# A minibinder against a DUF7698 domain-containing protein

The target was a DUF7698 domain-containing protein, possibly a single domain of it. Its binding site combined a loop, the helix that follows it and neighboring strands.

Target sequence: MKNAIYEKLAQDWKEHRIPKGEWNPEVLWAYKNTYAKNEHLDFKDLVEEEKIPALVKELRRVGINEFTISSSWGDLVSRLAVWQAEGARICGITTVLYEGTGIEPTEEKHAALLMKI

Starting minibinder, 72 residues: MTKNFDLDLKNMSDEEIAEFGREILEAHRNGESVIPSFAKENQEEALKLIIAILDDDLDEIIKTLLKIKKKQ

Predicted complex (target, then binder):
């Protein structure tokens, strides 16, 4: 999905310029934690349940209506219940890329939920 | 409360897997999250299991566990 807001966020990030109050903190953290080759922001399992309602509202307002959740840590079931209560739909399983770790930098494929709002 | 464990499903009978599926769903209904630890190549099936748990769908839980067993 192309979105002018993604391009503005990318530019602000590259120039180390994050205007206070312009970007929801969870969007900023997802951008920081999403390997740039991915098509979608990947929230992994990093968004605390209490922050999900405000995040969904922000995503709808700025027109980011597709994203992924790729983490298997913690109680993903209870977090997904909150995402669903806010109207996010699980639309399938897809593949996201992580930047590889360890001695040889390689791309790692991870399964993720494709979410739509 | 989260429970994680690594399972050797290949040595379980289909009946034992069905019993395990019932245990998973019962734990979920009691407010526990039972997420078996699987090898990286089974991440897709782990997500399918999570979806089935959210849907309270015992048949899909069991089907997914059987698919994981077949891959082991």
């Amino acid at each position: 999905m192309k979105n002018a807001i993604y391009e503005k966020l990318a530019q602000d990030w590259k120039e180390h310029r994050i205007p206070k109050g312009e970007w929801n903190p969870e969007v900023l953290w997802a951008y920081k934690n999403t390997y740039a080759k991915n098509e979608h922001l990947d929230f992994k399992d990093l968004v605390e349940e209490e922050k999900i309602p405000a995040l969904v509202k922000e995503l709808r307002r700025v027109g980011i209506n597709e994203f992924t959740i790729s983490s298997s840590w913690g109680d993903l079931v209870s977090r997904l219940a909150v995402w669903q209560a806010e109207g996010a739909r699980i639309c399938g399983i897809t593949t996201v890329l992580y930047e590889g770790t360890g001695i040889e930098p390689t791309e790692e494929k991870h399964a993720a939920l494709l979410m739509k709002i | 409360m989260t429970k994680n464990f690594d399972l050797d499903l290949k040595n379980m009978s289909d009946e034992e897997i069905a019993e395990f599926g019932r245990e998973i769903l019962e734990a979920h209904r009691n407010g526990e999250s039972v997420i078996p630890s699987f090898a990286k190549e089974n991440q897709e099936e782990a997500l399918k299991l999570i979806i089935a748990i959210l849907d309270d769908d015992l048949d899909e839980i069991i089907k997914t566990l059987l698919k994981i067993k077949k891959k082991q």

At the start, the binder's second helix laid Leu47, Ile50, Ile51 and Leu54 against a nonpolar target surface that included Val77, Leu80, Ile93 and Leu113. All structures and outcomes here were computed, not measured in an experiment. Each mutant was made from, and compared with, the best design so far.

## Arginine in place of Ser33, histidine in place of Gln43

Introducing these mutations was predicted to raise binding. Ser33 had hydrogen-bonded to target Asp75; the longer, positive arginine formed salt bridges with both Asp75 and Glu49. Histidine traded glutamine's hydrogen bond to target His110 for bonds to Ser72 and the Ser70 backbone. This mutant alone could not divide the credit, and both mutations were carried forward.

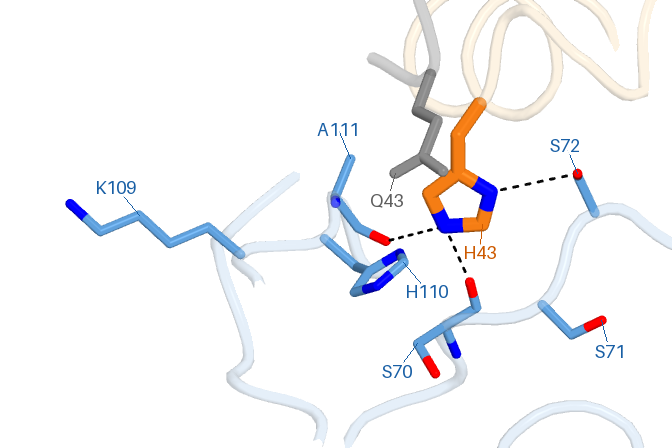
Histidine (orange) in place of Gln43 (gray), with target residues including Ser70, Ser72, His110 and Ala111 in blue. Each close-up shows one of several predicted models, with close polar atoms joined by dashes; the text goes by what most predictions agree on, which may be fewer bonds.

## Arginine in place of Lys40, proline in place of Ile53

The pair left a far weaker predicted binder, with no reliable placement on the target. Lys40 had only grazed target Ser72, while Ile53 had rested on target Val77. Proline disrupts helices, making it the likelier cause, although it was not tested alone.

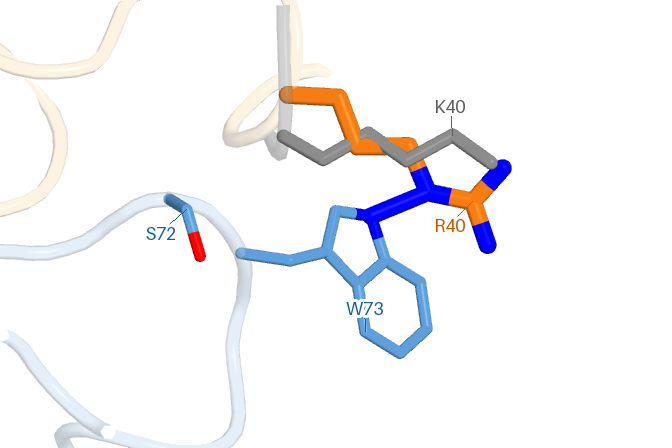
Arginine in place of Lys40, with target Ser72 and Trp73.

## Arginine in place of Leu54

The predicted effect on binding was a large reduction. Leu54 had covered target Leu80 and Ala81, and the mutant had no dependable bound structure. A charged side chain probably could not be accommodated on that nonpolar patch.

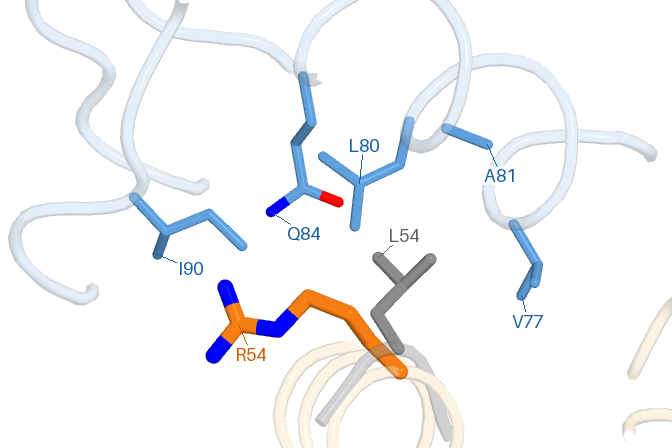
Arginine in place of Leu54, with target Val77, Leu80, Ala81 and Gln84.

## Leucine in place of Ile51

In the modelled complex, this mutant bound less favorably. Leucine met the same target residues, Ile90, Ile93 and Leu113, but binder Leu54 lost touch with target Ala81. Since the two side chains differ only in branching, shape seemed to matter here.

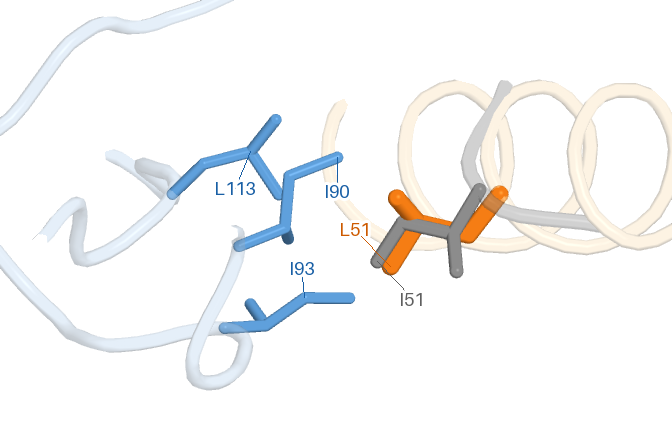
Leucine in place of Ile51, with target Ile90, Ile93 and Leu113.

## Glycine in place of Ala46, arginine in place of Leu47

Introducing both was predicted to lower binding sharply, and the binder's position became uncertain. Ala46 had scarcely reached the target, whereas Leu47 had nestled against target Ser72, Ala111, Ala112 and Leu113. Burying a charge, loosening the helix with glycine, or both could have been responsible.

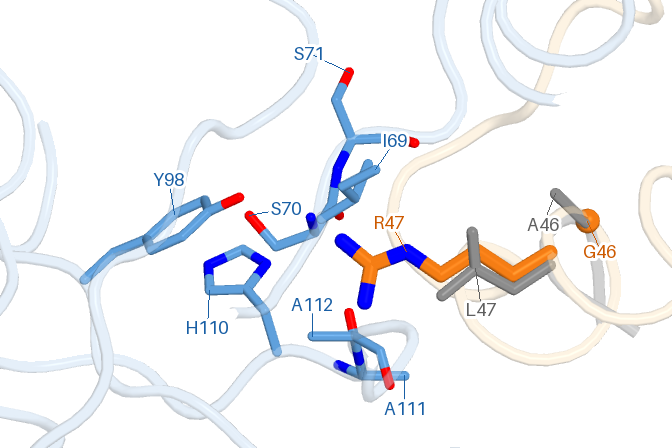
Arginine in place of Leu47 and glycine in place of Ala46, overlaid on the earlier design's pose, with target residues including His110, Ala111 and Ala112.

## Phenylalanine in place of Pro36

This mutation made a stronger predicted binder and was kept. Proline had brushed target Gly74, and phenylalanine added only a light touch on Val77, too little to explain the gain clearly. Removing proline may also have suited this binder strand by restoring a backbone NH.

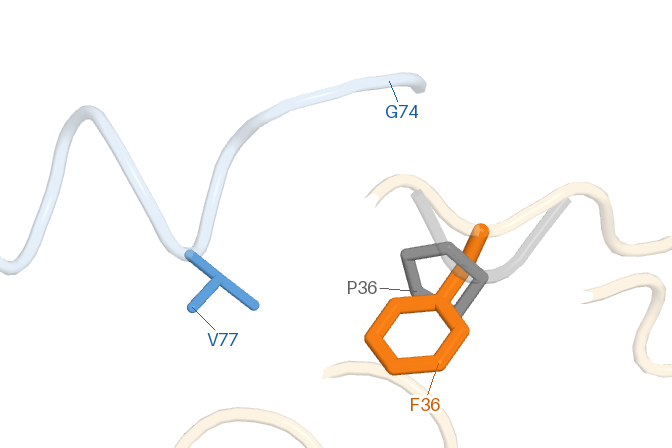
Phenylalanine in place of Pro36, with target Gly74 and Val77.

## Tyrosine in place of Val34

The computed effect on binding was a large reduction. Valine had lightly touched target Gly74, Asp75, Val77 and Ser78; tyrosine leaned on Val77 alone, and binder Ile53 lost its contact there. Despite new contacts elsewhere, the ring may have been too bulky for the space.

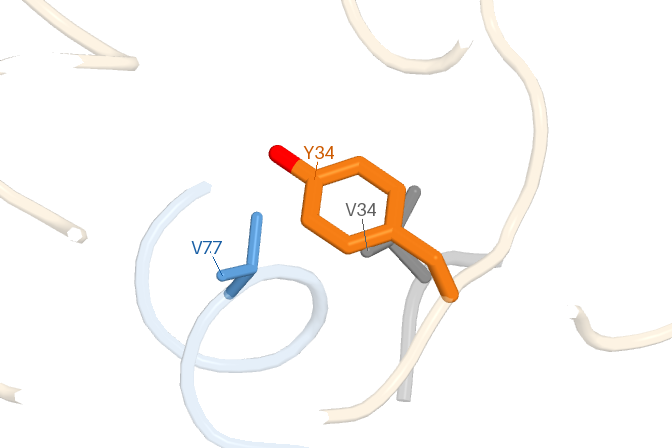
Tyrosine in place of Val34, with target Val77.

## Serine in place of Arg33

In the predicted complex, this reversion bound less favorably. Serine only skimmed target Asp75 and Ser78, and the salt bridges to Glu49 and Asp75 disappeared. This isolated a contribution from arginine, most plausibly its pairing with the target's acids.

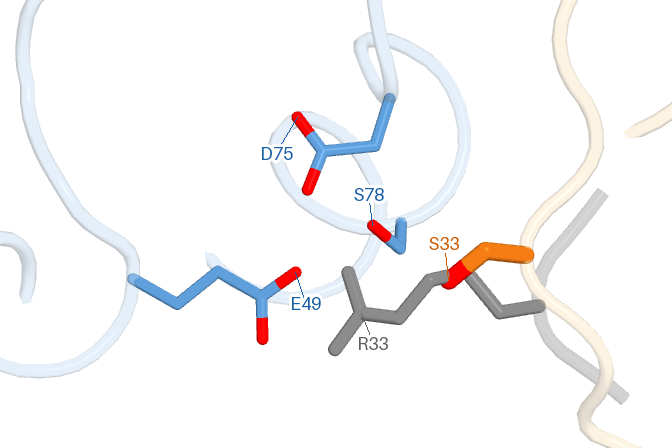
Serine in place of Arg33, with target Glu49, Asp75 and Ser78.

## Proline in place of Ala39, glutamate in place of Lys40

Introducing these loop mutations was predicted to lower binding. Lys40 had been just within reach of target Glu108, and neither new residue held a steady contact. Binder His43 also lost its hydrogen bond to the target's Ala111 backbone. Charge repulsion or a stiffened loop might explain the loss.

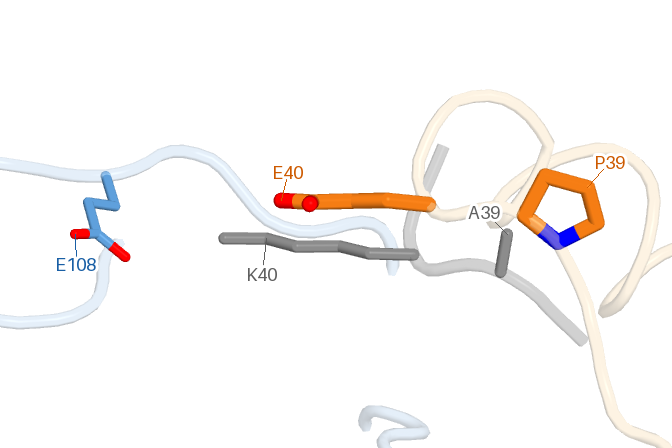
Glutamate in place of Lys40 and proline in place of Ala39, with target Glu108.

## Asparagine in place of Ile50

The mutation left a much weaker predicted binder. Like isoleucine, asparagine lay against target Leu76 and Val77, and it even hydrogen-bonded to their backbone. Those bonds apparently did not repay the cost of stripping water from an amide and giving up a hydrophobic side chain.

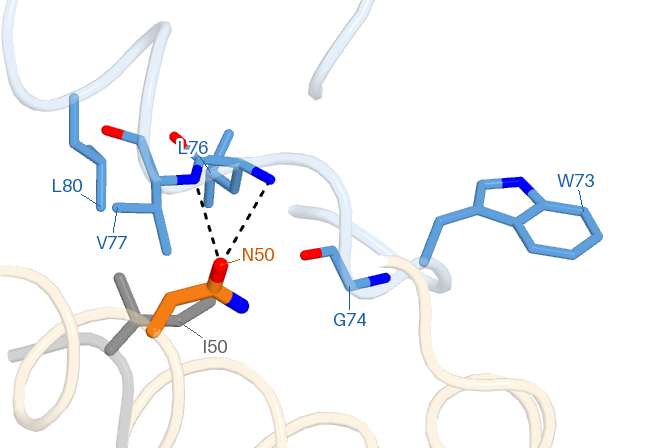
Asparagine in place of Ile50, with target residues including Leu76, Val77 and Leu80.

## Tryptophan in place of Phe36

The effect on predicted binding was a reduction. Tryptophan pressed more fully on target Gly74 and Val77, and hydrogen bonds formed to the Ser72 and Gly74 backbone, while binder Ile35 lost contact with Gly74. The mostly richer contacts did not explain the result.

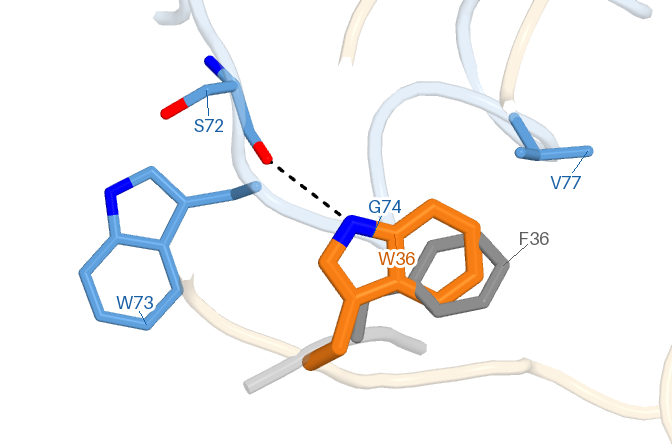
Tryptophan in place of Phe36, with target Ser72, Trp73, Gly74 and Val77.

## Arginine in place of Phe38, phenylalanine in place of Glu44

As modelled, this double mutant bound less favorably. Arginine gave up Phe38's light contacts with target Ser72 and Trp73, while Phe44 added target Ile93 to the existing Ala111 contact. Either mutation could have caused the decline.

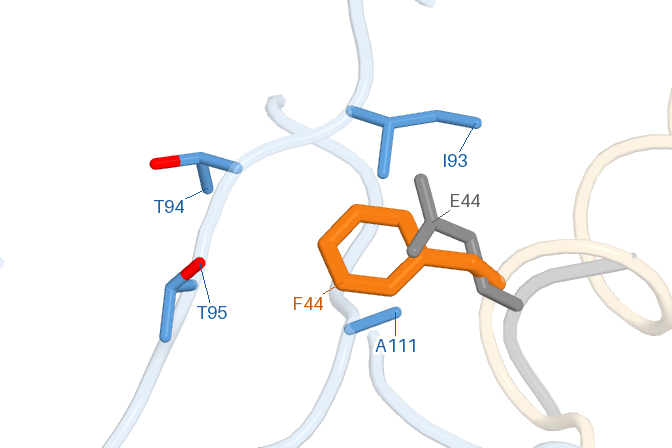
Phenylalanine in place of Glu44, with target Ile93, Thr94, Thr95 and Ala111.

## Lysine in place of Glu44, histidine in place of Leu47

Introducing this pair was predicted to lower binding greatly, and no trustworthy complex emerged. Both original residues had touched target Ala111, with Leu47 also covering Ala112 and Leu113. A polar residue at binder position 47 was again suspect, though again it did not come alone.

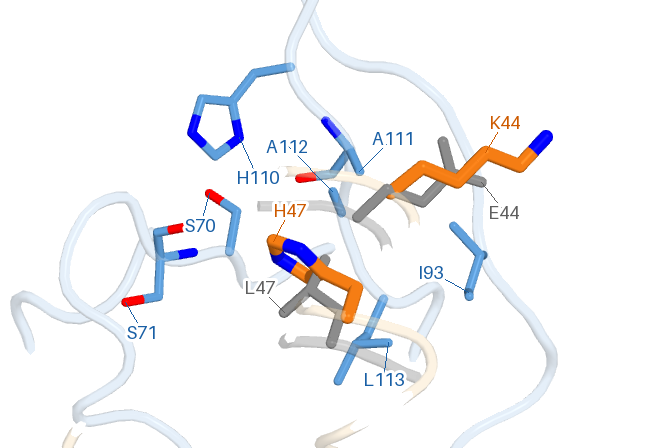
Histidine in place of Leu47 and lysine in place of Glu44, with target residues including Ile93, Ala111 and Leu113.

## Serine in place of Arg33, glutamine in place of His43

Together, these reversions left a predicted binder about as good as the best design so far, and they were not kept. The salt bridges to target Glu49 and Asp75 vanished, but glutamine regained its hydrogen bond to target His110. Because serine alone had hurt, glutamine apparently compensated, suggesting that arginine had driven the first mutant's gain.

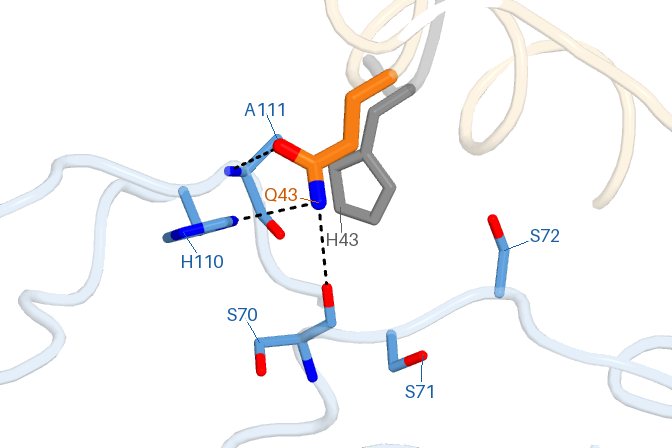
Glutamine in place of His43, with target residues including Ser72, His110 and Ala111.

## Leucine in place of Ile50, glutamate in place of Ile53

The computed effect on binding was a steep reduction, with no well-defined complex. Both isoleucines had contacted target Val77, and Ile50 had also met Leu76. Altered branching, a charge beside this nonpolar surface, or both may have spoiled the fit.

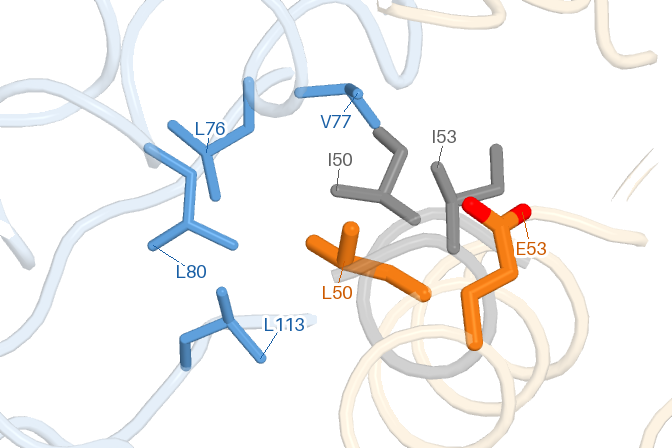
Leucine in place of Ile50 and glutamate in place of Ile53, with target Leu76, Val77, Leu80 and Leu113.

## Methionine in place of Leu47

In the modelled complex, this mutant bound less favorably. Methionine kept target Ala111 and Leu113, lost Ala112 and reached Leu76 and Ile93, while binder His43 lost its bond to the Ala111 backbone. The longer, more flexible chain probably fitted less snugly than leucine.

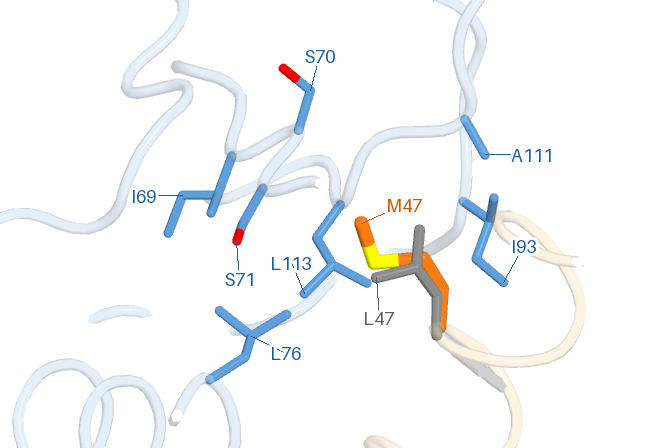
Methionine in place of Leu47, with target residues including Leu76, Ile93, Ala111 and Leu113.

## Glutamate in place of His43

Introducing glutamate was predicted to raise binding, and it was carried forward. It gave up histidine's packing against target Ser71, Ser72 and Ala111, kept the Ala111 backbone bond, and both touched and hydrogen-bonded to target His110. A carboxylate is a strong hydrogen-bond acceptor, which probably suited these partners.

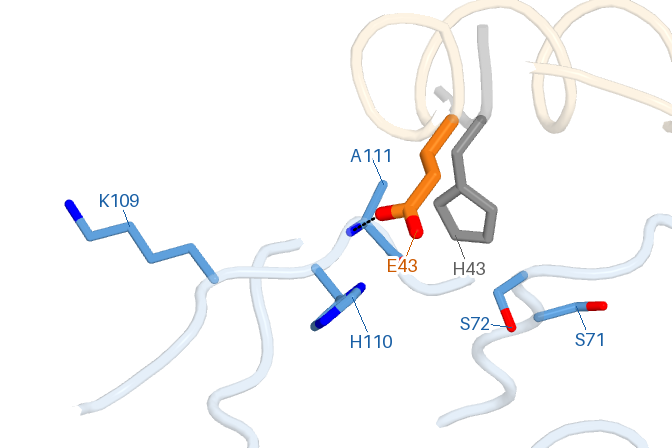
Glutamate in place of His43, with target residues including Lys109, His110 and Ala111.

## Serine in place of Arg33, alongside Glu43

Here the reversion left a far weaker predicted binder. Serine hydrogen-bonded to target Asp75 but could not replace the salt bridges to Glu49 and Asp75. Their benefit seemed to outweigh any repulsion between arginine and the nearby target Arg79.

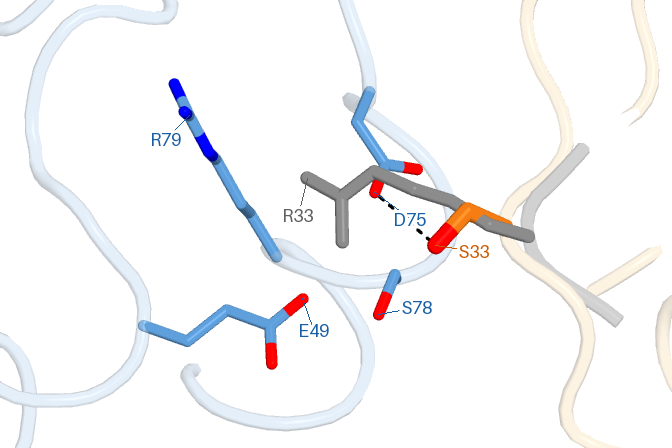
Serine in place of Arg33, with target Glu49, Asp75, Ser78 and Arg79.

## The best design and what the target favored

The best design overall had arginine in place of Ser33, phenylalanine in place of Pro36 and glutamate in place of Gln43. It was predicted to bind far better than the start, through a confidently modelled interface.

Its sequence: MTKNFDLDLKNMSDEEIAEFGREILEAHRNGERVIFSFAKENEEEALKLIIAILDDDLDEIIKTLLKIKKKQ

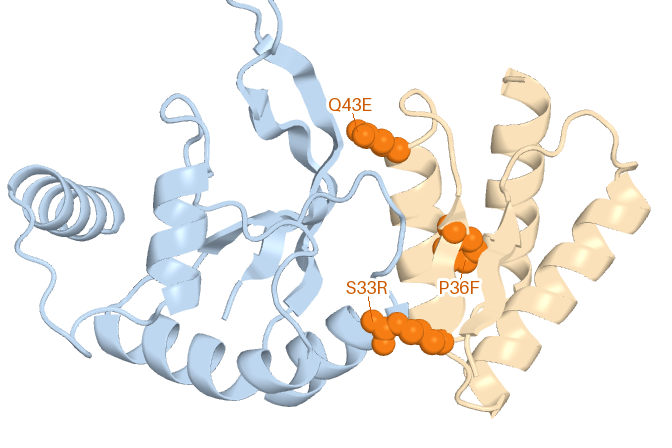
The whole final complex, with the target pale blue, the binder pale orange and side chains that differ from the start as orange spheres.

The predictions favored a branched, nonpolar face on the binder's second helix: Leu47 and Ile51 against the target's strands around Ile93 and Leu113, and Ile50, Ile53 and Leu54 against target Leu76, Val77, Leu80 and Ala81. Around that core, they favored arginine at binder position 33 for target Glu49 and Asp75, and an acceptor, ideally glutamate, at 43 for target His110 and the Ala111 backbone. Beside the target's loop, they preferred a small valine at 34 and phenylalanine at 36.

They argued against polar or charged residues on the nonpolar face and against oversized rings at 34 and 36. Proline or glycine in the helix looked risky, though neither was tested alone. Even conservative mutations at 47 and 51 lowered predicted binding, so fit appeared to count for more than added contacts.